Researcher: The target is a bacterial protein containing a pyridoxamine 5'-phosphate oxidase N-terminal domain, and the binder is a 77-residue minibinder.

Target sequence: MNRTLDEIKAAVWAHFRPGQCVYLATAEGEQPRVRPITLLNLEEKFWIATSPRSAKARQILRNPSVEFCYPLTETCGNGYIRVSGIATITRDADVIERIGNQIPFLNEHWEGTQDPNFCLIRITRVEIEYLEPGVMLPHTFIV

Starting binder: GEKRLVAIRILRPRFDPERGQWYLRVVLQFRFRNENGEERALVKVYRVYLDPETGESEAVLVSSVVYPPDYEFNRHF

Co-folded model of the target and the binder:
Amino acid sequence: MNRTLDEIKAAVWAHFRPGQCVYLATAEGEQPRVRPITLLNLEEKFWIATSPRSAKARQILRNPSVEFCYPLTETCGNGYIRVSGIATITRDADVIERIGNQIPFLNEHWEGTQDPNFCLIRITRVEIEYLEPGVMLPHTFIV
Amino acid sequence: GEKRLVAIRILRPRFDPERGQWYLRVVLQFRFRNENGEERALVKVYRVYLDPETGESEAVLVSSVVYPPDYEFNRHF
């Protein structure tokens, strides 16, 4: 494979622009909770838009370790993108406004970025494992 | 001692023929201190089923094993 790390990162980012349905795992005590969510790639960062009263938001406040998985299926084989990181509720009003106004479905669920029911989560300390369909070994990198 | 979650891993989906359902294997890794004050790793593996109509998950414990503290679960399917 002759691709550079930057080309590999770009291929990964493209899967989530502006968003992609993925499976997000959080912890509740010693038990996992998993649900589908829309993972957003905005400004080359990973974000989740949700309710501040959601179970996932409460679980993240108690334990911020998360992982999400996006399975890849092609005729040449199966792959995946797995991302682990730390989930933090965004509190900076300027960030909420800037990022929130880039969310394509914001107005379907919320009355603007100032809606008290709008909660923006950022995932940081991201470690990515990318297995391309038809390839034997994954690419692993930190963002 | 008190358990601190240090990692979550989602493994590749599998099909359960008895239930007729897909599930995810999810691994939680904890660190804790045993009765002798020694650090240990606790690794719990679950099957997690999603209800396609409600989106709610059901986690079924498959194994719960204690390892030395330098253990790293990195098996992928």
């Amino acid at each position: 494979m002759n691709r550079t790390l930057d080309e590999i990162k770009a291929a990964v980012w493209a899967h989530f622009r502006p968003g992609q349905c993925v499976y997000l795992a959080t912890a509740e005590g010693e038990q996992p909770r998993v649900r589908p969510i829309t993972l957003l790639n905005l400004e080359e960062k990973f974000w989740i838009a949700t309710s501040p009263r959601s179970a996932k938001a409460r679980q993240i406040l108690r334990n911020p370790s998360v992982e999400f998985c996006y399975p890849l299926t092609e005729t040449c084989g199966n792959g995946y993108i797995r991302v682990s990181g730390i989930a933090t509720i965004t509190r900076d009003a300027d960030v909420i406004e800037r990022i929130g106004n880039q969310i394509p479905f914001l107005n379907e669920h919320w009355e603007g970025t100032q809606d008290p029911n709008f909660c923006l989560i950022r995932i940081t300390r991201v470690e990515i494992e990318y297995l391309e369909p038809g390839v034997m070994l994954p690419h692993t990198f930190i963002v | 001692g008190e358990k601190r979650l240090v990692a979550i891993r989602i493994l590749r989906p599998r099909f359960d023929p008895e239930r007729g359902q897909w599930y995810l294997r999810v691994v939680l890794q904890f660190r804790f201190r045993n009765e002798n004050g020694e650090e240990r790793a606790l690794v719990k593996v679950y099957r997690v089923y999603l209800d396609p109509e409600t989106g709610e998950s059901e986690a079924v414990l498959v194994s719960s094993v204690v390892y030395p503290p330098d253990y790293e679960f990195n098996r992928h399917f």

What is the site like?

Modeller: It is mostly beta strand. The target offers nonpolar surface around Y23, A25, A27, P32 and V34, a loop bearing E30, and the charged side chains E67, R82 and E129. The structures and outcomes I describe are computed predictions, and none is confirmed by measurement.

Researcher: Does V26Y weaken binding?

Modeller: Yes, the predicted loss is large. The binder's V26, in its third strand, rests against target P32, and with tyrosine there the complex has no reliable placement. The ring is probably too bulky for the space.

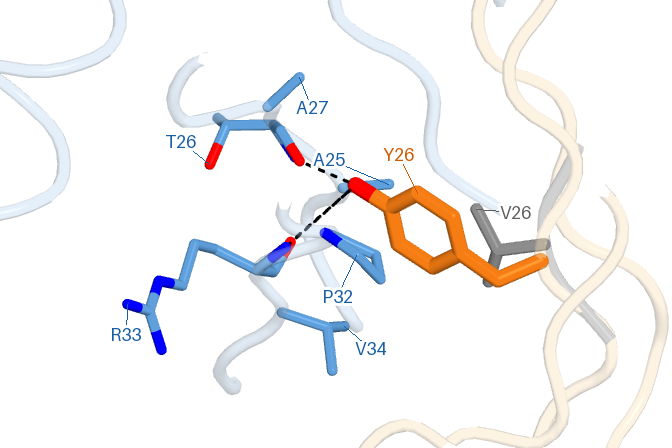
V26Y beside target A25, P32 and V34, with the old side chain gray, the new one orange and target residues blue. Each close-up shows one of several predicted models, with close polar atoms joined by dashes; the discussion ignores those that don't recur across predictions.

Researcher: True or false: K3Y+V26M would outperform the starting design.

Modeller: False, it is predicted to do far worse, again with no dependable pose. Tyrosine cannot replace the salt bridge from the binder's loop residue K3 to target E30, and methionine may crowd target P32. Either replacement could be responsible.

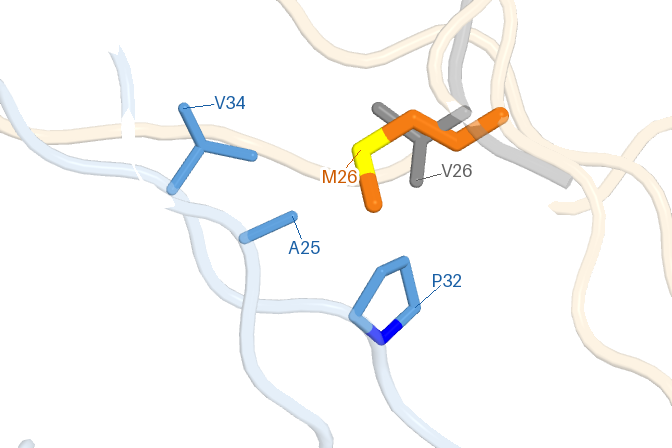
V26M with target A25, P32 and V34.

Researcher: Does the L42W mutant hold on to the target more tightly?

Modeller: Seemingly not; its modelled grip stays similar. The binder's L42, in the fourth strand, only grazes target E30, and tryptophan finds no lasting contact. Binder K44 also stops packing against E30. Position 42 appears too peripheral for a larger side chain to help, so the starting design stays.

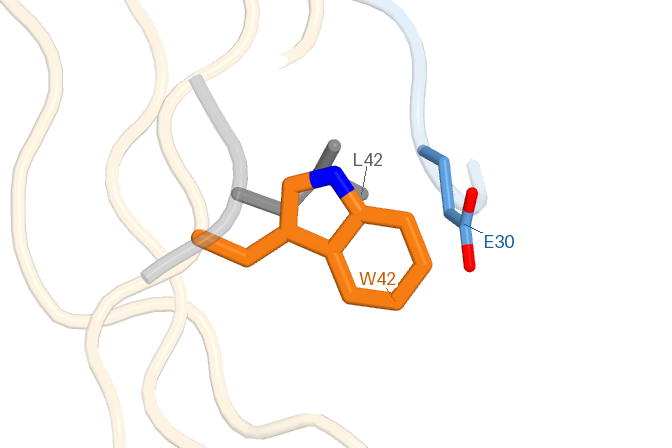
L42W near target E30.

Researcher: Does L28M leave binding unchanged?

Modeller: No, predicted binding goes up. Leucine in the binder's third strand lies against target Q31 and P32. Methionine keeps both and adds target A27, plausibly because its unbranched, flexible chain reaches farther. This mutant becomes the best design so far.

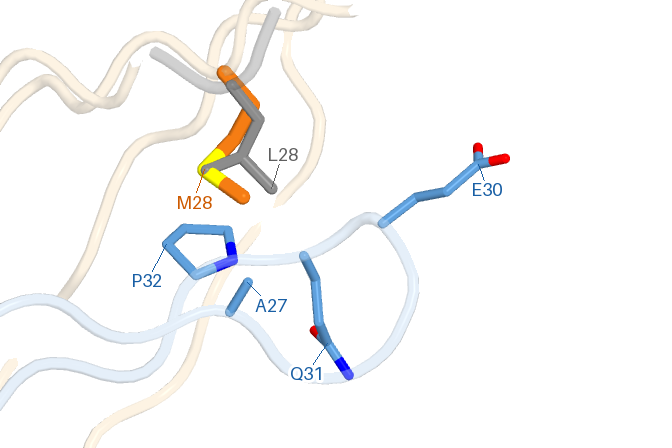
L28M among target A27, Q31 and P32.

Researcher: Does I8N give better affinity than the best design so far?

Modeller: No, much poorer predicted affinity. The binder's I8, in its first strand, sits against target A25, T26 and E67, and with asparagine no convincing complex emerges. A small polar amide is probably a poor substitute for a hydrocarbon side chain on that patch.

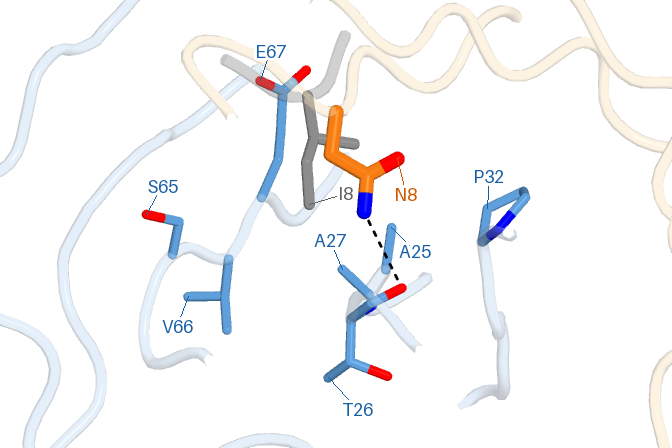
I8N with target A25, T26 and E67.

Researcher: Does F30I make this a weaker binder?

Modeller: Yes, weaker in the prediction. Phenylalanine and isoleucine at this third-strand position both touch the target's E30, and binder M28 now touches it too. The contacts do not explain the decline, though a flat ring may cover the glutamate's carbon chain better.

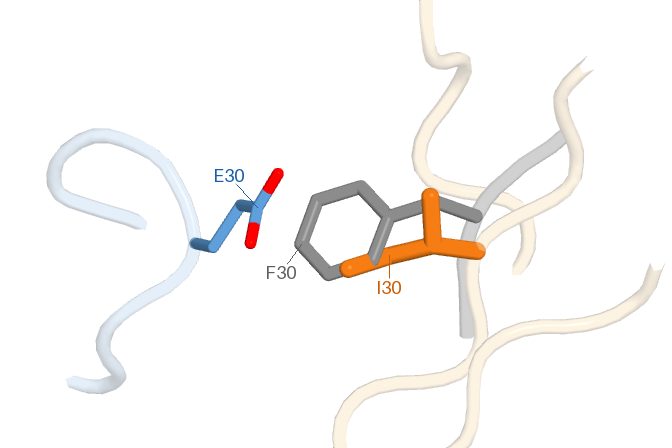
The binder's F30I replacement beside target E30.

Researcher: Does R9I weaken binding?

Modeller: No, computed binding looks unaffected. R9, in the binder's first strand, forms salt bridges with target E67 and E129, while lying near the like-charged target R82. Isoleucine only brushes E67 and R82. However, binder R75 takes over both salt bridges and adds a backbone hydrogen bond with R82, which may compensate. The best design so far keeps R9.

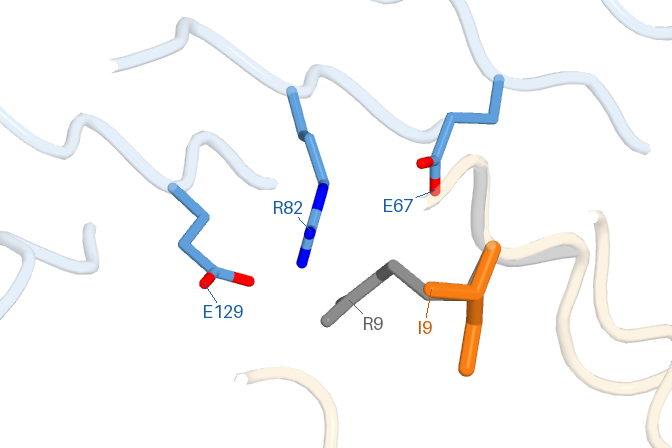
R9I with target E67, R82 and E129.

Researcher: True or false: I8Y+S57E would outperform the best design so far.

Modeller: False, it is expected to underperform. The binder's Y8 keeps target A25 and T26, trades E67 for S65 and V66, and hydrogen-bonds to the backbone of A25 and S65. In the fifth strand, binder S57 hydrogen-bonds with target R33 and V34 and packs against V34; glutamate swaps all that for a salt bridge to R33.

Elsewhere, binder L5 and A59 lose target S65 and P32 respectively, while binder P13 and M28 gain target P71 and E30. The new contacts apparently do not repay the losses, but neither replacement can be singled out.

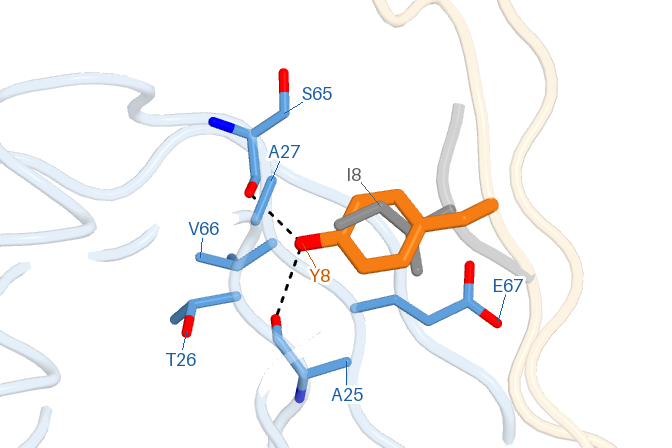
I8Y with target A25, T26, S65 and V66.

Researcher: Does the I8D mutant hold on more tightly?

Modeller: Seemingly not; its predicted grip loosens greatly. Aspartate gives up the isoleucine's packing and puts a negative charge near target E67, and binder S57 no longer packs against target V34. Repulsion may contribute, but neutral asparagine also fares badly, so lost nonpolar packing is the likelier common cause.

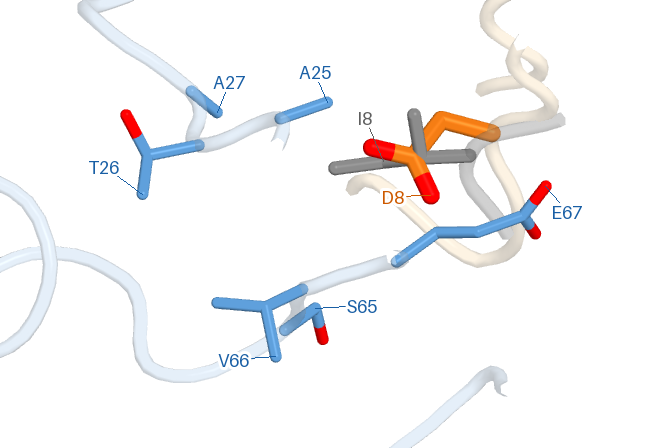
I8D with target A25, T26 and E67.

Researcher: Does Y46W+H76R leave binding unchanged?

Modeller: No, modelled binding goes up, and both replacements carry forward in the best design so far. In the binder's fourth strand, W46 keeps the tyrosine's packing on target Q31 and P32 but loses its hydrogen bond to the backbone of target E30. Loop position 76 has no steady contact here as either histidine or arginine.

Binder I10 gains target Y23 and V34, and binder L11 gains target R82. Meanwhile binder R9 and K44 stop packing on R82 and E30 respectively, and I10 loses its backbone hydrogen bond with R82. Better nonpolar packing may explain the gain, though the credit belongs to the pair.

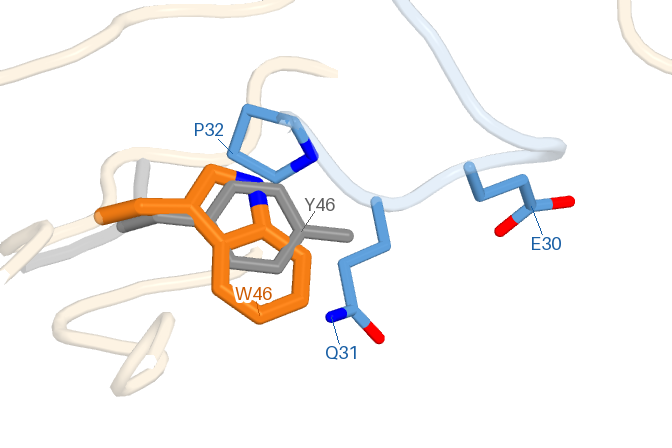
Y46W with target E30, Q31 and P32.

Researcher: Does R76D give better affinity?

Modeller: No, poorer predicted affinity. Although the binder's R76 has no stable partner, aspartate there brings a negative charge close to target E129. Repulsion is a plausible cause, since it needs no direct contact.

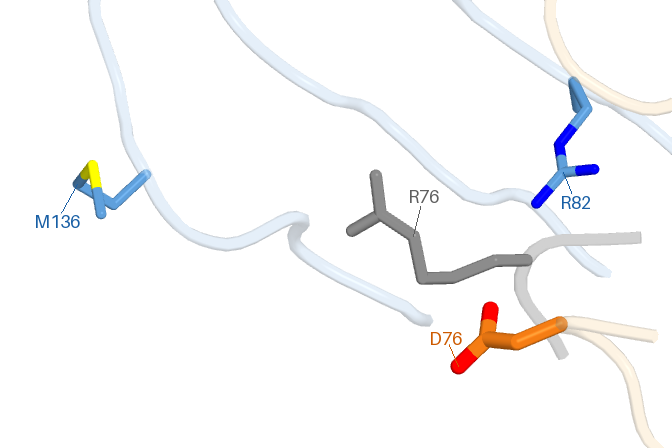
R76D with target R82 and M136.

Researcher: Does L24V make this a weaker binder?

Modeller: Not weaker, just about equivalent in the model. The binder's L24, in the third strand, touches target Y23, whereas valine touches target V34. One nonpolar contact seems to stand in for the other, and L24 stays.

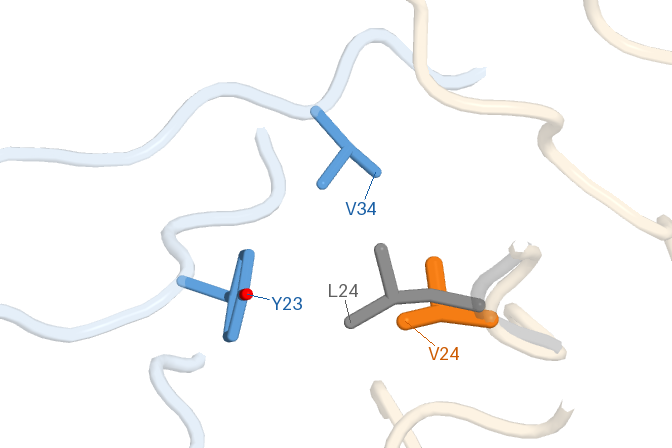
L24V with target Y23 and V34.

Researcher: Does V48P weaken binding?

Modeller: Yes, it is predicted to. Proline still touches target V34, as valine does, but it lacks a backbone NH and may distort the binder's fourth strand. Binder I10 loses target Y23 and V34, and binder L11 loses target R82. New contacts from binder R9 and I10 to R82, and from binder P13 to target C69, apparently do not make up for that.

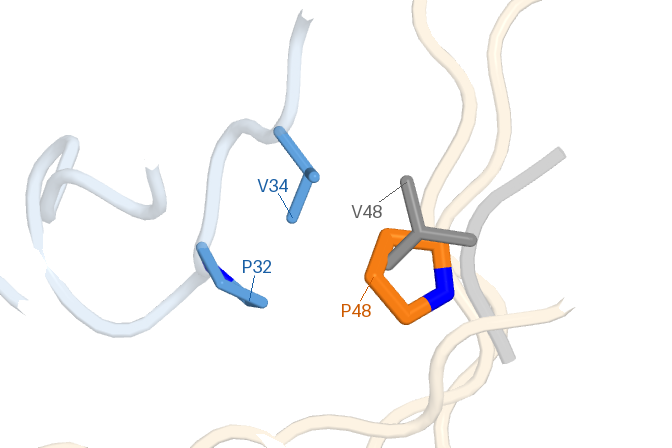
V48P with target P32 and V34.

Researcher: True or false: R9Y+W46R would outperform the best design so far.

Modeller: False, it is predicted to fall far behind, with no trustworthy pose. The binder's R9 lies against target E67, and its W46 covers target Q31 and P32. The earlier tolerance of R9I makes the loss of the aromatic ring at 46 a suspect, but neither replacement appears alone.

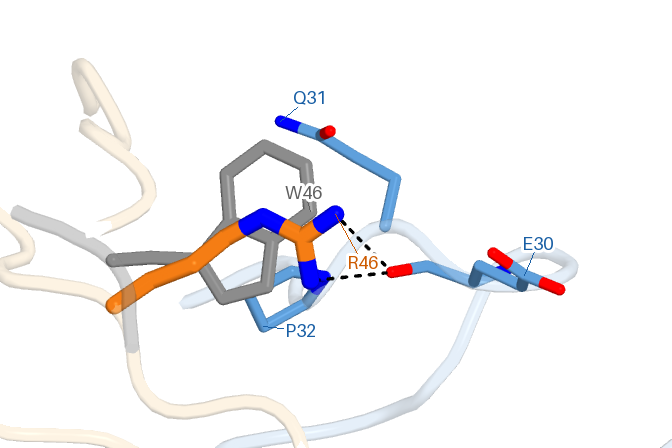
W46R with target E30, Q31 and P32.

Researcher: Does the L11V+F30I mutant hold on more tightly?

Modeller: Seemingly not; the computed grip is much looser. In the loop after the binder's first strand, the shorter V11 hardly reaches target R82, which leucine packs against. Binder I30 still touches target E30. Binder I10 and P13 lose target V34 and Y23 respectively, although I10 regains its hydrogen bond with R82 and binder K44 packs on E30 again. F30I alone is unfavorable in an earlier design, so L11V's share is uncertain.

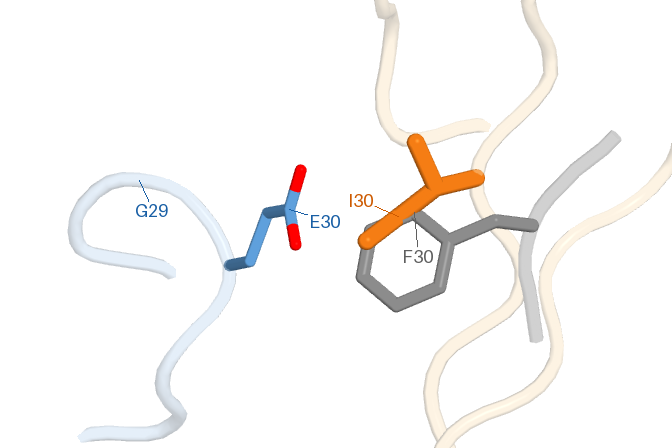
The binder's F30I replacement with target G29 and E30.

Researcher: Does L50M leave binding unchanged?

Modeller: No, predicted binding drops sharply. Both side chains, in the binder's fourth strand, contact target Y23 and V34. The differences lie elsewhere: binder I10 loses those same two residues and binder L11 loses target R82, while the I10 hydrogen bond and K44 packing return. Leucine's branched shape may help seat its neighbors in a way methionine cannot.

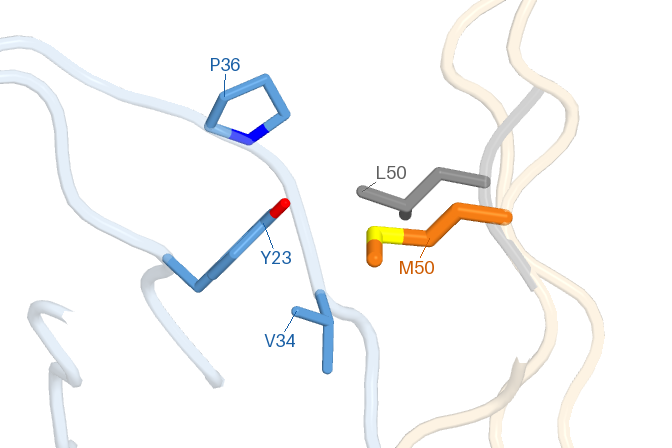
L50M with target Y23, V34 and P36.

Researcher: Does P13V give better affinity?

Modeller: No, far poorer predicted affinity. The binder's loop residue P13 nestles against target Y23 and P71, and valine holds neither. Binder I10 loses target V34 and binder L11 loses target R82. Hydrogen bonds from binder I10 and R75 to target R82 and S84 appear, as does packing of binder L24 on V34, without rescuing it. Proline probably supplies both a fitting ring and a rigid loop.

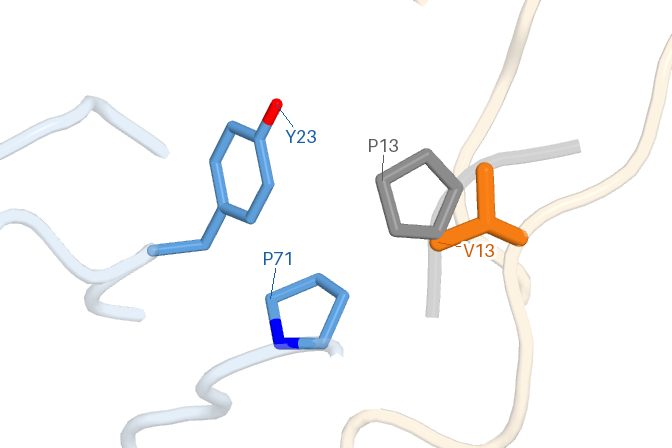
P13V with target Y23 and P71.

Researcher: Does L5F make this a weaker binder?

Modeller: Not weaker; it is predicted to be stronger, and becomes the best design so far. L5, in the binder's first strand, touches target N63. Phenylalanine keeps that contact and extends to target A27 and S65, so its broader ring likely fills available space. Binder I10 also regains its backbone hydrogen bond with target R82, but that happens in several poorer mutants too.

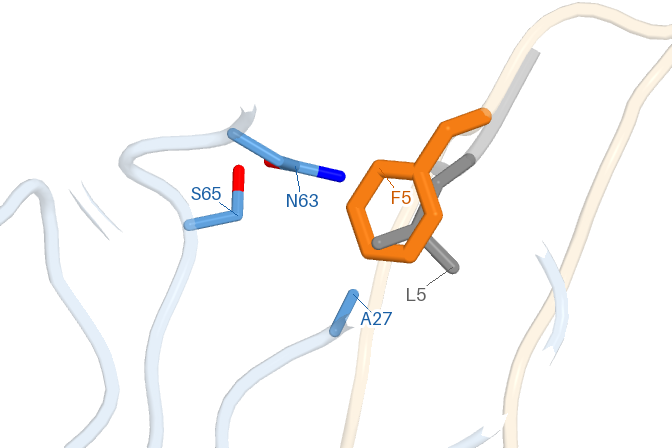
L5F with target A27, N63 and S65.

Researcher: Which design is best overall?

Modeller: The one carrying L5F+L28M+Y46W+H76R. It is predicted to bind far better than the start, with a confidently modelled interface.

Final binder: GEKRFVAIRILRPRFDPERGQWYLRVVMQFRFRNENGEERALVKVWRVYLDPETGESEAVLVSSVVYPPDYEFNRRF

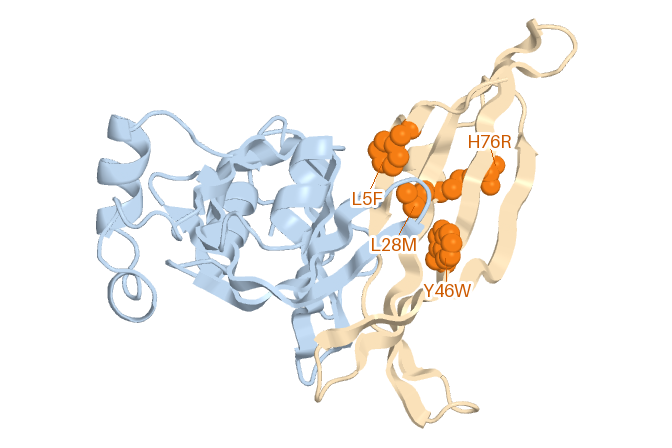
The whole final complex, with the target pale blue, the binder pale orange and the side chains that differ from the start as orange spheres.

Researcher: What does this target want from a binder?

Modeller: The predictions favor closely fitted nonpolar side chains. Binder I8 covers target A25 and T26, while binder I10 spans target Y23, A25 and V34 and makes backbone hydrogen bonds with target E67 and R82. Binder P13, V48 and L50 complete the packing around Y23 and V34. Target P32 suits a compact valine at binder position 26, with an aromatic ring at 46. There is room near target A27 for phenylalanine at 5 and methionine at 28.

Around target E30, the favored design keeps binder F30 and salt bridges from K3 and K44. Target E67 pairs with a binder arginine, though not necessarily R9. Binder positions 24 and 42 tolerate the replacements tried.

The predictions argue against small polar or acidic residues at binder position 8, a bulky ring at 26, aspartate at 76 and proline in the strand at 48. Even mild-looking replacements of P13 or L50 are costly, and extra hydrogen bonds do not reliably make up for disturbed packing.